The target is a bacterial protein containing a rubrerythrin diiron-binding domain. Its binding site is a mostly helical surface, where a patch of tryptophan, leucine and isoleucine side chains lies among charged residues.

Target sequence: MPTVFTAREIAESAVEKEMKRRDFYANVTKLSTDPEMAKLFEFLTAEEDRHVATFKKLRDQVPVEEVRPEEYDADMQAYMDSVVEERLYSKIDSKDFVQNAIEAKDVFRLAIALEKDAILFFWEFLPYVNDKDKKLVRTLIDEEKGHIRLLWKMKQELGQ

The starting design is a 75-residue minibinder that meets this site mainly with its first and third helices and the loop after the third.

Starting sequence: DKERAIRILAGMVEYLKEQNGDDDEELAEKLLKLGEEKISEADSDEEAYDTLMEMIDYFIDDGKFEEIIEKIEEL

Modelled complex:
């Protein structure tokens, strides 16, 4: 049975994912021994903090759907258990995981994937946003594009 | 979930219309239809997601509708 989500549930999931990205970037900042890498991820942490606050505001403006919340509980669980969630989000808030990713030179690949996933969620949410706030969501998308370009550049510079 | 992937695709097309201007409505409709066909061909939610992630790569380069359509037709 296909998963059906309300706009509010999409927004809640996006806030949760934004917070996990922020925590991942903060851990990279703390654990990296490369000062330029630490500077980039400190900047990204601050950017994600701002995005969390902005998206919480947008979430709170979405009307709560009255349609069958209990019917959607199982659908939300299936969404949270998806291969995408397992692959990207299951352990990125763990310091041990982040340490291993740094040692394996895998941090940039993970960060780029997380930024791409953010864009997917913002696109999914965009049709539900009030017309006057759509520009704000588009700005968030443009900022995530910029983050990907910065990450790609440093990934190449460090040979990772 | 193909329905989720199609919703995401619709958002992508809406975003690109604003970036490219309104005179690309025909290409926007073509991109949406082509993307829906590719997502419908996916055998799993994972394949549908991977298709979308591949489309993002074309999007990151600030490609126009026509260029993105060509890349998706190769999928």
């Amino acid at each position: 049975m296909p998963t059906v989500f309300t706009a509010r549930e999409i927004a809640e999931s996006a806030v949760e994912k934004e917070m996990k990205r922020r925590d991942f970037y903060a851990n990279v900042t703390k654990l990296s021994t490369d000062p330029e890498m630490a500077k980039l991820f400190e900047f990204l942490t601050a950017e994600e903090d701002r995005h969390v606050a902005t998206f919480k505001k947008l979430r709170d403006q979405v009307p709560v759907e009255e349609v069958r919340p209990e019917e959607y509980d199982a659908d939300m669980q299936a969404y949270m258990d998806s291969v995408v969630e397992e692959r990207l989000y299951s352990k990125i808030d763990s310091k041990d995981f982040v340490q291993n990713a740094i040692e394996a030179k895998d941090v940039f690949r993970l960060a780029i994937a997380l930024e791409k996933d953010a864009i997917l969620f913002f696109w999914e949410f965009l049709p539900y946003v009030n017309d006057k706030d759509k520009k704000l969501v588009r700005t968030l998308i443009d900022e995530e594009k910029g983050h990907i370009r910065l990450l790609w550049k440093m990934k190449q510079e460090l040979g990772q | 979930d193909k329905e989720r992937a199609i919703r995401i695709l619709a958002g992508m097309v809406e975003y690109l219309k604003e970036q490219n201007g309104d005179d690309d409505e025909e290409l926007a409709e073509k991109l949406l239809k082509l993307g829906e066909e590719k997502i419908s061909e996916a055998d799993s939610d994972e394949e549908a997601y991977d298709t979308l992630m591949e489309m993002i790569d074309y999007f990151i380069d600030d490609g126009k509708f026509e260029e993105i359509i060509e890349k998706i037709e190769e999928l």

All structures and binding outcomes here are computed predictions, not measurements. Each variant is made from, and compared with, the working design, meaning the best so far. Replacements are carried forward only where stated.

Problem: Does aspartate in place of Ile56, in the binder's third helix, push affinity up or down?

Solution: Down, by prediction. Isoleucine rests against target Lys116, Ile119 and Trp123. Aspartate keeps only Trp123 of these and forms salt bridges with target Arg138 and Lys145 as the binder shifts. The new charge pairs apparently cannot make up for the lost nonpolar packing.

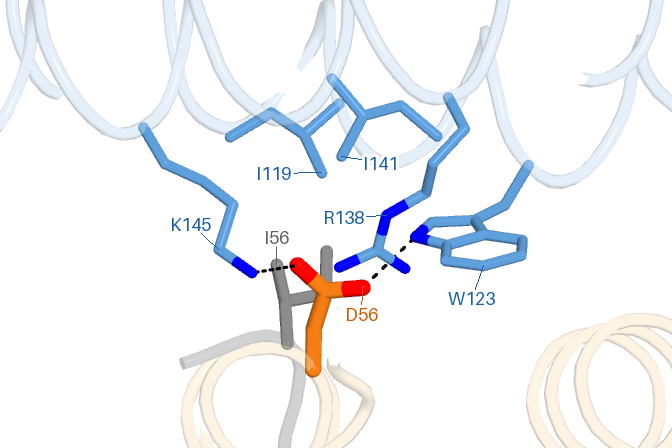
Aspartate (orange) in place of Ile56 (gray), with target Ile119, Trp123, Arg138 and Lys145 (blue) and the old binder laid onto the new pose. These views use one predicted model apiece and draw its polar contacts as dashes; a bond that most other predictions lack is treated as absent in the text.

Problem: Do glutamates in place of the binder's Tyr49 and Phe59 improve or worsen binding?

Solution: They worsen predicted binding. Position 49 keeps target Leu120 but loses Val84 and a hydrogen bond to Asp117. Glu59 still touches target Trp123 and pairs with Arg138 in a shifted pose. Charges probably cover this surface less well than aromatic rings, though the two third-helix replacements cannot be judged separately.

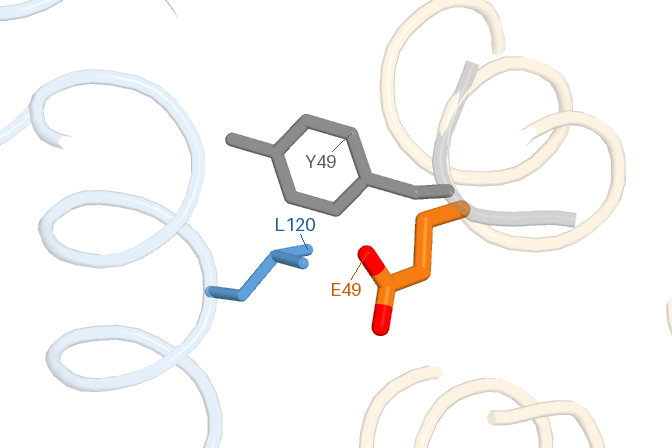
Glutamate in place of Tyr49 near target Leu120, with the old binder laid onto the new pose.

Problem: Does the binder stick better with tyrosine in place of Arg7 and arginine in place of Glu46?

Solution: No, it is expected to bind worse. In the first helix, Tyr7 gives up a salt bridge with target Glu124 and only grazes Pro2. In the third, Arg46 loses glutamate's contacts with target Val83 and Arg87. Both replacements remove a complementary charge, and either could be responsible.

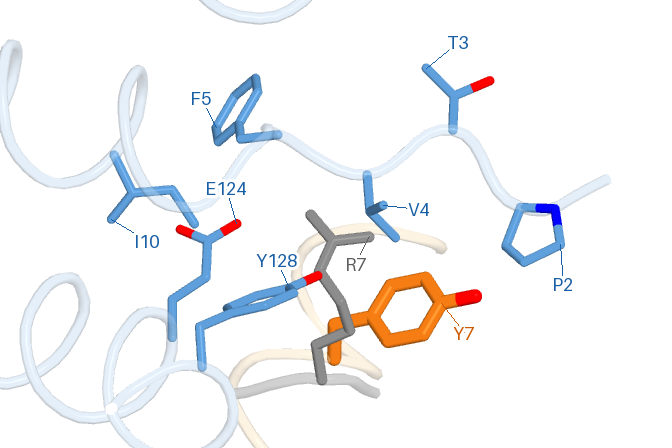
Tyrosine in place of Arg7, with target Pro2, Glu124 and Tyr128.

Problem: How is binding strength affected by arginine in place of the binder's Glu14 and histidine in place of Tyr49?

Solution: Predicted strength falls sharply, and the binder cannot be placed reliably, so its new contacts are unknown. Glu14, in the first helix, pairs with target Lys134 and Arg138, which would plausibly repel an arginine. Histidine may also fail to reproduce tyrosine's packing and hydrogen bond.

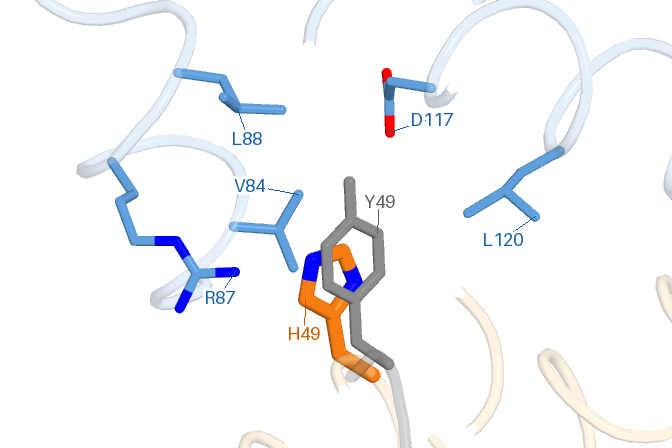
Histidine in place of Tyr49, laid onto the earlier design's pose, with target Val84, Asp117 and Leu120.

Problem: Would you expect tryptophan in place of the binder's Arg7 to move affinity up or down?

Solution: Down, in the model. The ring lies against target Glu71, Glu124 and Pro127 and donates a hydrogen bond to the Glu124 backbone, but arginine's salt bridge is gone. This suggests that positive charge is worth more here than a broader contact surface.

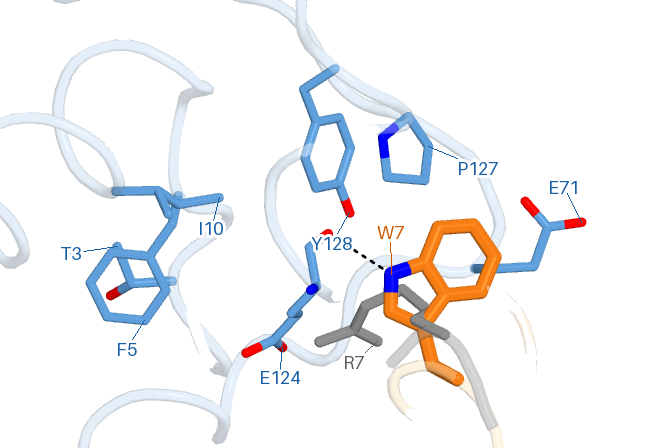
Tryptophan in place of Arg7, with target Glu71, Glu124 and Pro127.

Problem: Is binding improved or worsened by tryptophan in place of the binder's Gly11 and glutamine in place of Asp50?

Solution: Worsened, as computed. Gly11, in the first helix, skims target Trp123, Leu126 and Pro127. Tryptophan presses against target Trp123, the pose moves, and binder Arg7 loses its salt bridge. Gln50 also drops aspartate's pairing with target Arg87. Crowding at position 11 is a plausible cause, though it is not tested alone.

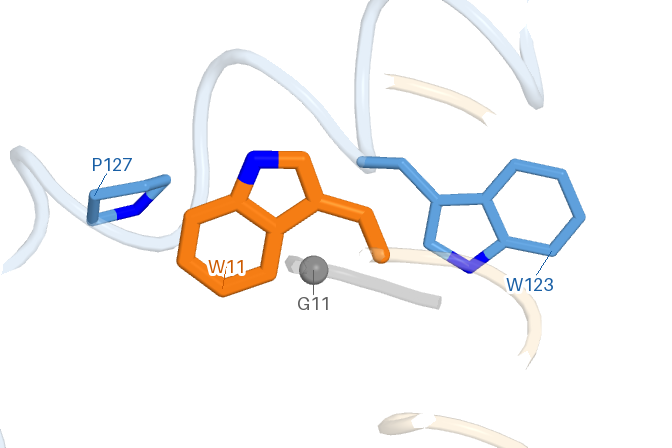
Tryptophan in place of Gly11, with target Trp123 and Pro127.

Problem: Do aspartate in place of Glu46 and glutamate in place of Tyr49 make the binder hold on better?

Solution: No, predicted binding is worse. Neither new side chain keeps a lasting contact: position 46 leaves target Val83 and Arg87, and position 49 leaves target Val84, Asp117 and Leu120. Aspartate may be too short, while glutamate may be unwelcome beside the target's acidic Asp117.

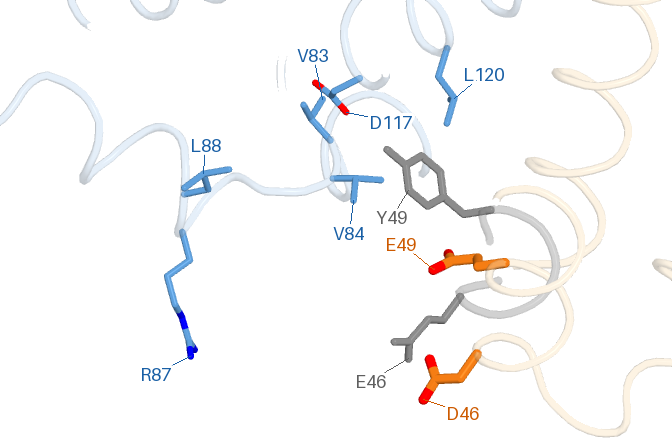
Aspartate in place of Glu46 and glutamate in place of Tyr49, with target Val83, Val84, Arg87, Asp117 and Leu120.

Problem: What does glutamate in place of the binder's Asp50 do to binding strength?

Solution: Modelled strength is essentially unaffected. The longer side chain loses the salt bridge from the third helix to target Arg87 and finds no steady substitute. That bridge seems to contribute little, as is common for charge pairs exposed to water.

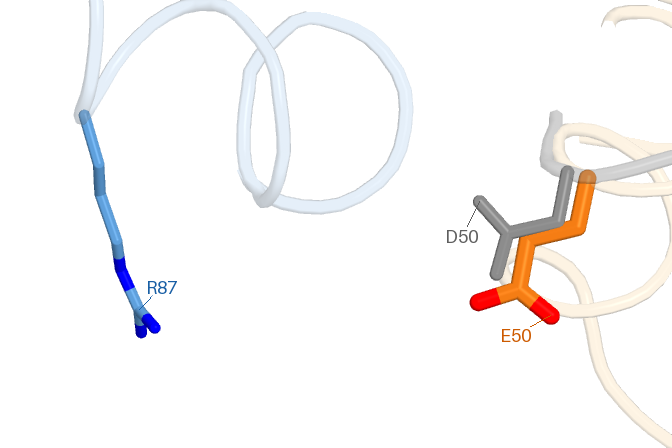
Glutamate in place of Asp50, with target Arg87.

Problem: Does threonine in place of Asp1, at the binder's amino terminus, raise or lower affinity?

Solution: It lowers predicted affinity. Aspartate touches target Thr3, whereas threonine has no regular partner. The bridge from binder Asp50 to target Arg87 also disappears, but losing it is tolerated in the previous variant, so the contacts explain this result poorly.

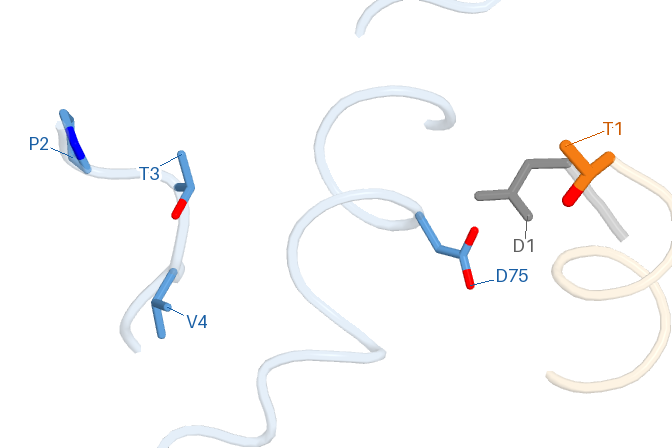
Threonine in place of Asp1, with target Pro2, Thr3, Val4 and Asp75.

Problem: Can you tell whether leucines in place of the binder's Met53 and Ile60 improve or worsen binding?

Solution: Neither; the prediction looks neutral. In the third helix, Met53 covers target Ala113, Lys116 and Leu120, while leucine only brushes Leu120. In the following loop, position 60 keeps target Lys145 and trades Ile148 and Arg149 for Ile119. Either methionine's packing is dispensable or the two effects cancel.

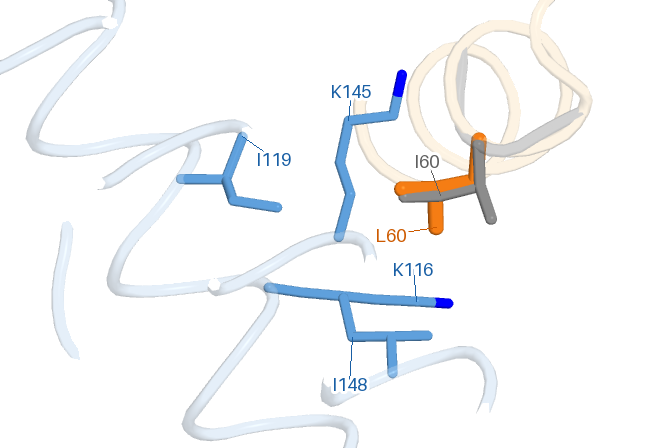
Leucine in place of Ile60, with target Lys116, Ile119, Lys145 and Ile148.

Problem: Does the binder stick better with glutamine in place of Arg4 and methionine in place of Ile56?

Solution: No, computed binding stays roughly where it is. Gln4, in the first helix, keeps only target Tyr79, shedding both a salt bridge with Glu124 and a likely repulsion from Lys17. Met56 lies on target Ile119, Leu120 and Trp123, apparently preserving isoleucine's nonpolar role.

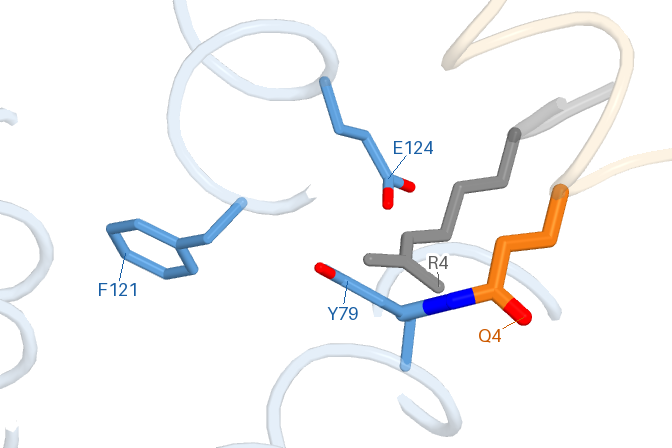
Glutamine in place of Arg4, with target Tyr79, Phe121 and Glu124.

Problem: What is the impact of leucine in place of the binder's Asp1 and tyrosine in place of Phe59?

Solution: Predicted binding strength is about the same. Position 1 exchanges target Thr3 for a glancing contact with Tyr79. Tyr59 stays on target Trp123 and also reaches Lys145, so its ring probably does much the same job as phenylalanine's.

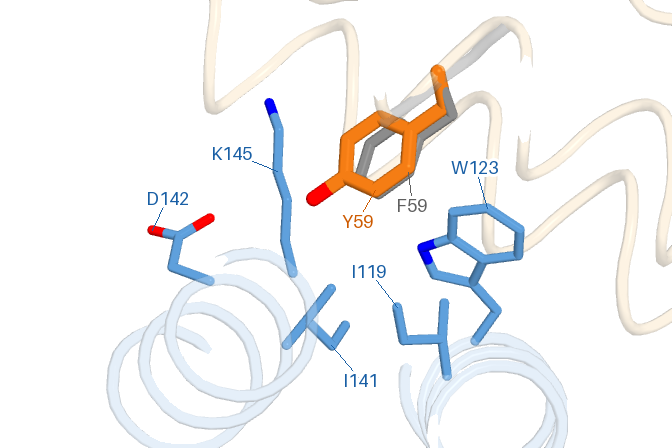
Tyrosine in place of Phe59, with target Trp123, Ile141 and Lys145.

Problem: Do leucine in place of the binder's Ile56 and proline in place of Asp57 push affinity up or down?

Solution: Down, according to the model. Leu56 holds target Lys116 and Trp123 and swaps Ile119 for Leu120. Pro57 loses aspartate's salt bridge with target Lys116 and lacks the backbone hydrogen that helps hold a helix together. Proline is the likelier cause, although the pairing leaves that unproven.

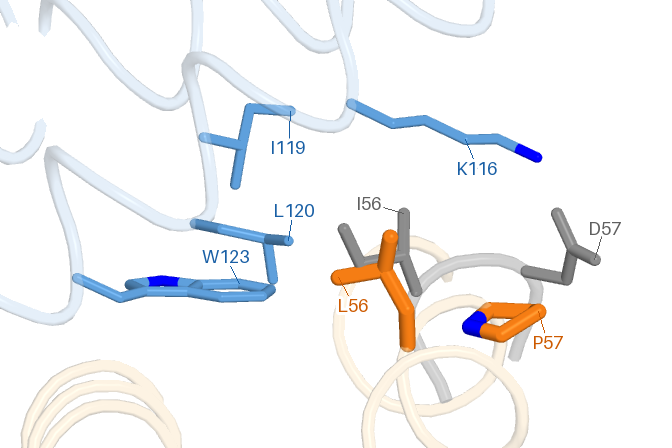
Leucine in place of Ile56 and proline in place of Asp57, with target Lys116, Ile119, Leu120 and Trp123.

Problem: Do serine in place of the binder's Met53 and valine in place of Ile60 improve or worsen binding?

Solution: They improve predicted binding, and both enter the working design. Ser53 exchanges methionine's packing for a hydrogen bond to target Lys116. Val60 retains isoleucine's contacts, including the backbone hydrogen bond to target Arg149, and adds packing against Arg149 and Trp152. The smaller branched side chain may seat the loop better, but the credit cannot be divided.

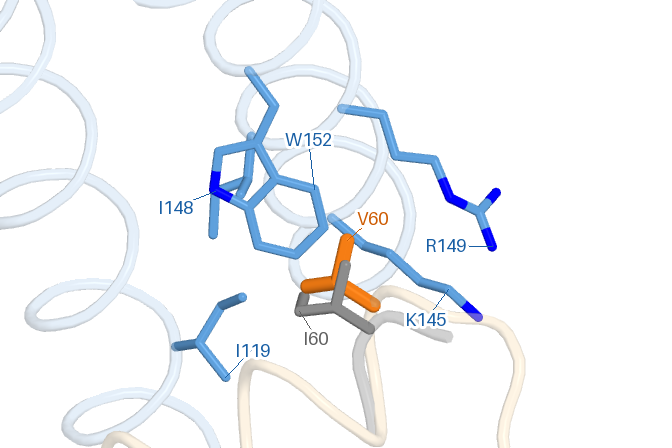
Valine in place of Ile60, with target Lys145, Ile148, Arg149 and Trp152.

Problem: Would valine in place of Tyr15 and proline in place of Phe59 help the binder stick?

Solution: No, predicted binding is far worse, and no dependable arrangement emerges. In the working design, first-helix Tyr15 lies against target Trp123, Arg138 and Ile141 and hydrogen-bonds to Asp142, while Phe59 meets target Trp123, Ile141 and Lys145. Removing both rings probably strips much of the central packing, and proline may also distort the third helix.

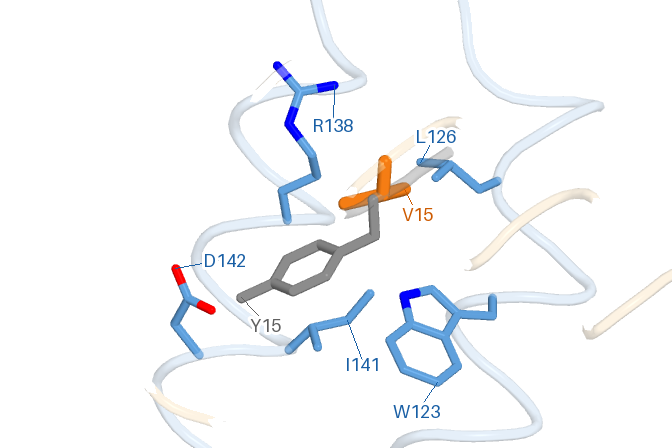
Valine in place of Tyr15, with target Trp123, Arg138, Ile141 and Asp142.

Problem: How does binding strength respond to methionine in place of the binder's Phe59 and aspartate in place of Gly63?

Solution: Computed strength increases, and both replacements are kept. Met59 gives up target Ile141 but stays on Trp123, and its backbone hydrogen-bonds to Lys145. In the loop, Asp63 forms a salt bridge with that same lysine, where glycine has no steady contact. Binder Tyr15 also bonds to target Lys145, and binder Asp61 pairs with target Arg149, although Ser53 on the binder loses its hydrogen bond. Together the replacements seem to satisfy this basic edge of the site better.

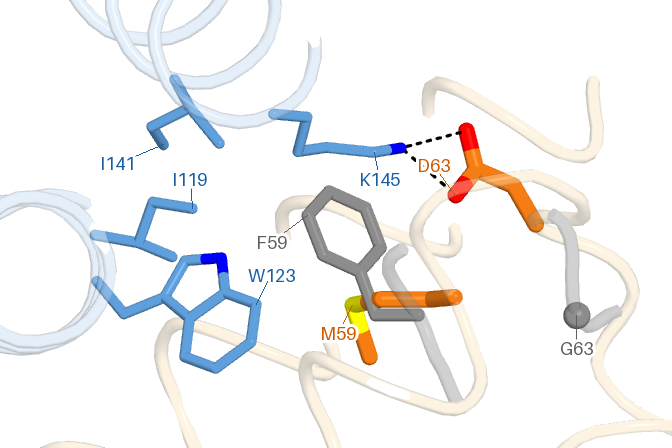
Methionine in place of Phe59 and aspartate in place of Gly63, with target Ile119, Trp123, Ile141 and Lys145.

Problem: Which way does methionine in place of the binder's Asp1 move affinity?

Solution: Up, by prediction, so it joins the working design. In this background neither aspartate nor methionine touches the target consistently, and the contacts do not explain the gain.

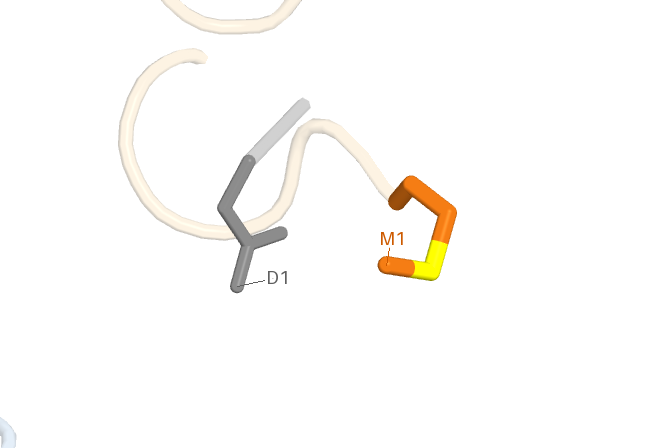
Methionine in place of Asp1, with the old binder laid onto the new pose and no target residue near enough to draw.

Problem: Does serine in place of the binder's Ile56 improve or worsen binding?

Solution: It greatly worsens predicted binding. Isoleucine spans target Lys116, Ile119, Leu120 and Trp123, whereas serine reaches only Trp123. The pose shifts, and binder Glu14 loses target Leu126 and Lys134. As with aspartate, a small polar side chain seems unable to fill this hydrophobic spot.

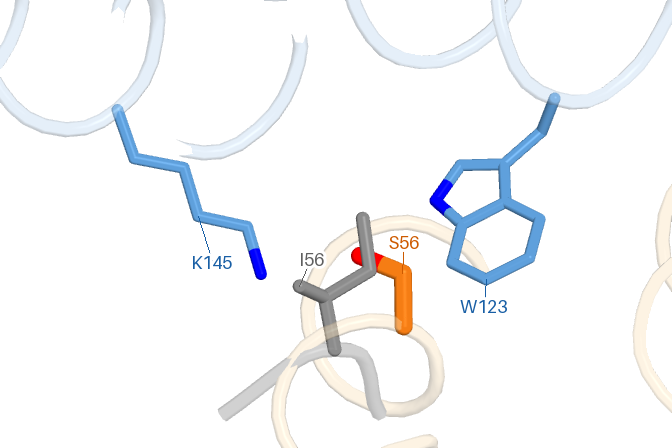
Serine in place of Ile56, with target Trp123 and Lys145 and the old binder laid onto the new pose.

The best design overall carries methionine in place of Asp1, serine in place of Met53, methionine in place of Phe59, valine in place of Ile60 and aspartate in place of Gly63. It is predicted to bind far better than the starting design, with a confidently modelled interface.

Final sequence: MKERAIRILAGMVEYLKEQNGDDDEELAEKLLKLGEEKISEADSDEEAYDTLSEMIDYMVDDDKFEEIIEKIEEL

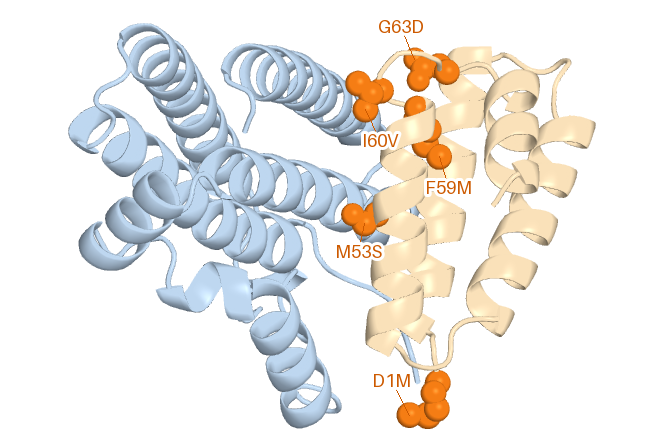
The whole final complex, with the target pale blue, the binder pale orange and side chains that differ from the start as orange spheres.

The predictions favor a binder that covers target Trp123 and its neighbors Ile119, Leu120 and Ile141 with nonpolar surface, supplied here by the binder's Ile8, Met12, Tyr15, Ile56 and Met59. The evidence is clearest at position 56, which calls for a sizable hydrophobic side chain. Keeping the binder's Tyr15 and Tyr49, which both pack and hydrogen-bond, also looks favorable, though they are only replaced alongside other residues.

Around that center, the predictions favor complementary charges: binder Arg7 against target Glu124, binder Glu14 against target Lys134, and binder Asp57 against target Lys116. In the best design's loop, Asp61 and Asp63 face target Arg149 and Lys145, and the compact Val60 rests on target Ile148 and Trp152. Bridges to target Arg87 appear dispensable, and methionine at binder position 1 is favored for no visible reason.

The predictions argue against small polar or acidic residues at binder position 56 and aromatic rings at 7. Less certainly, because the evidence comes from paired replacements, they also discourage bulk at 11, positive charge at 14, negative charge at 49 and proline in the third helix.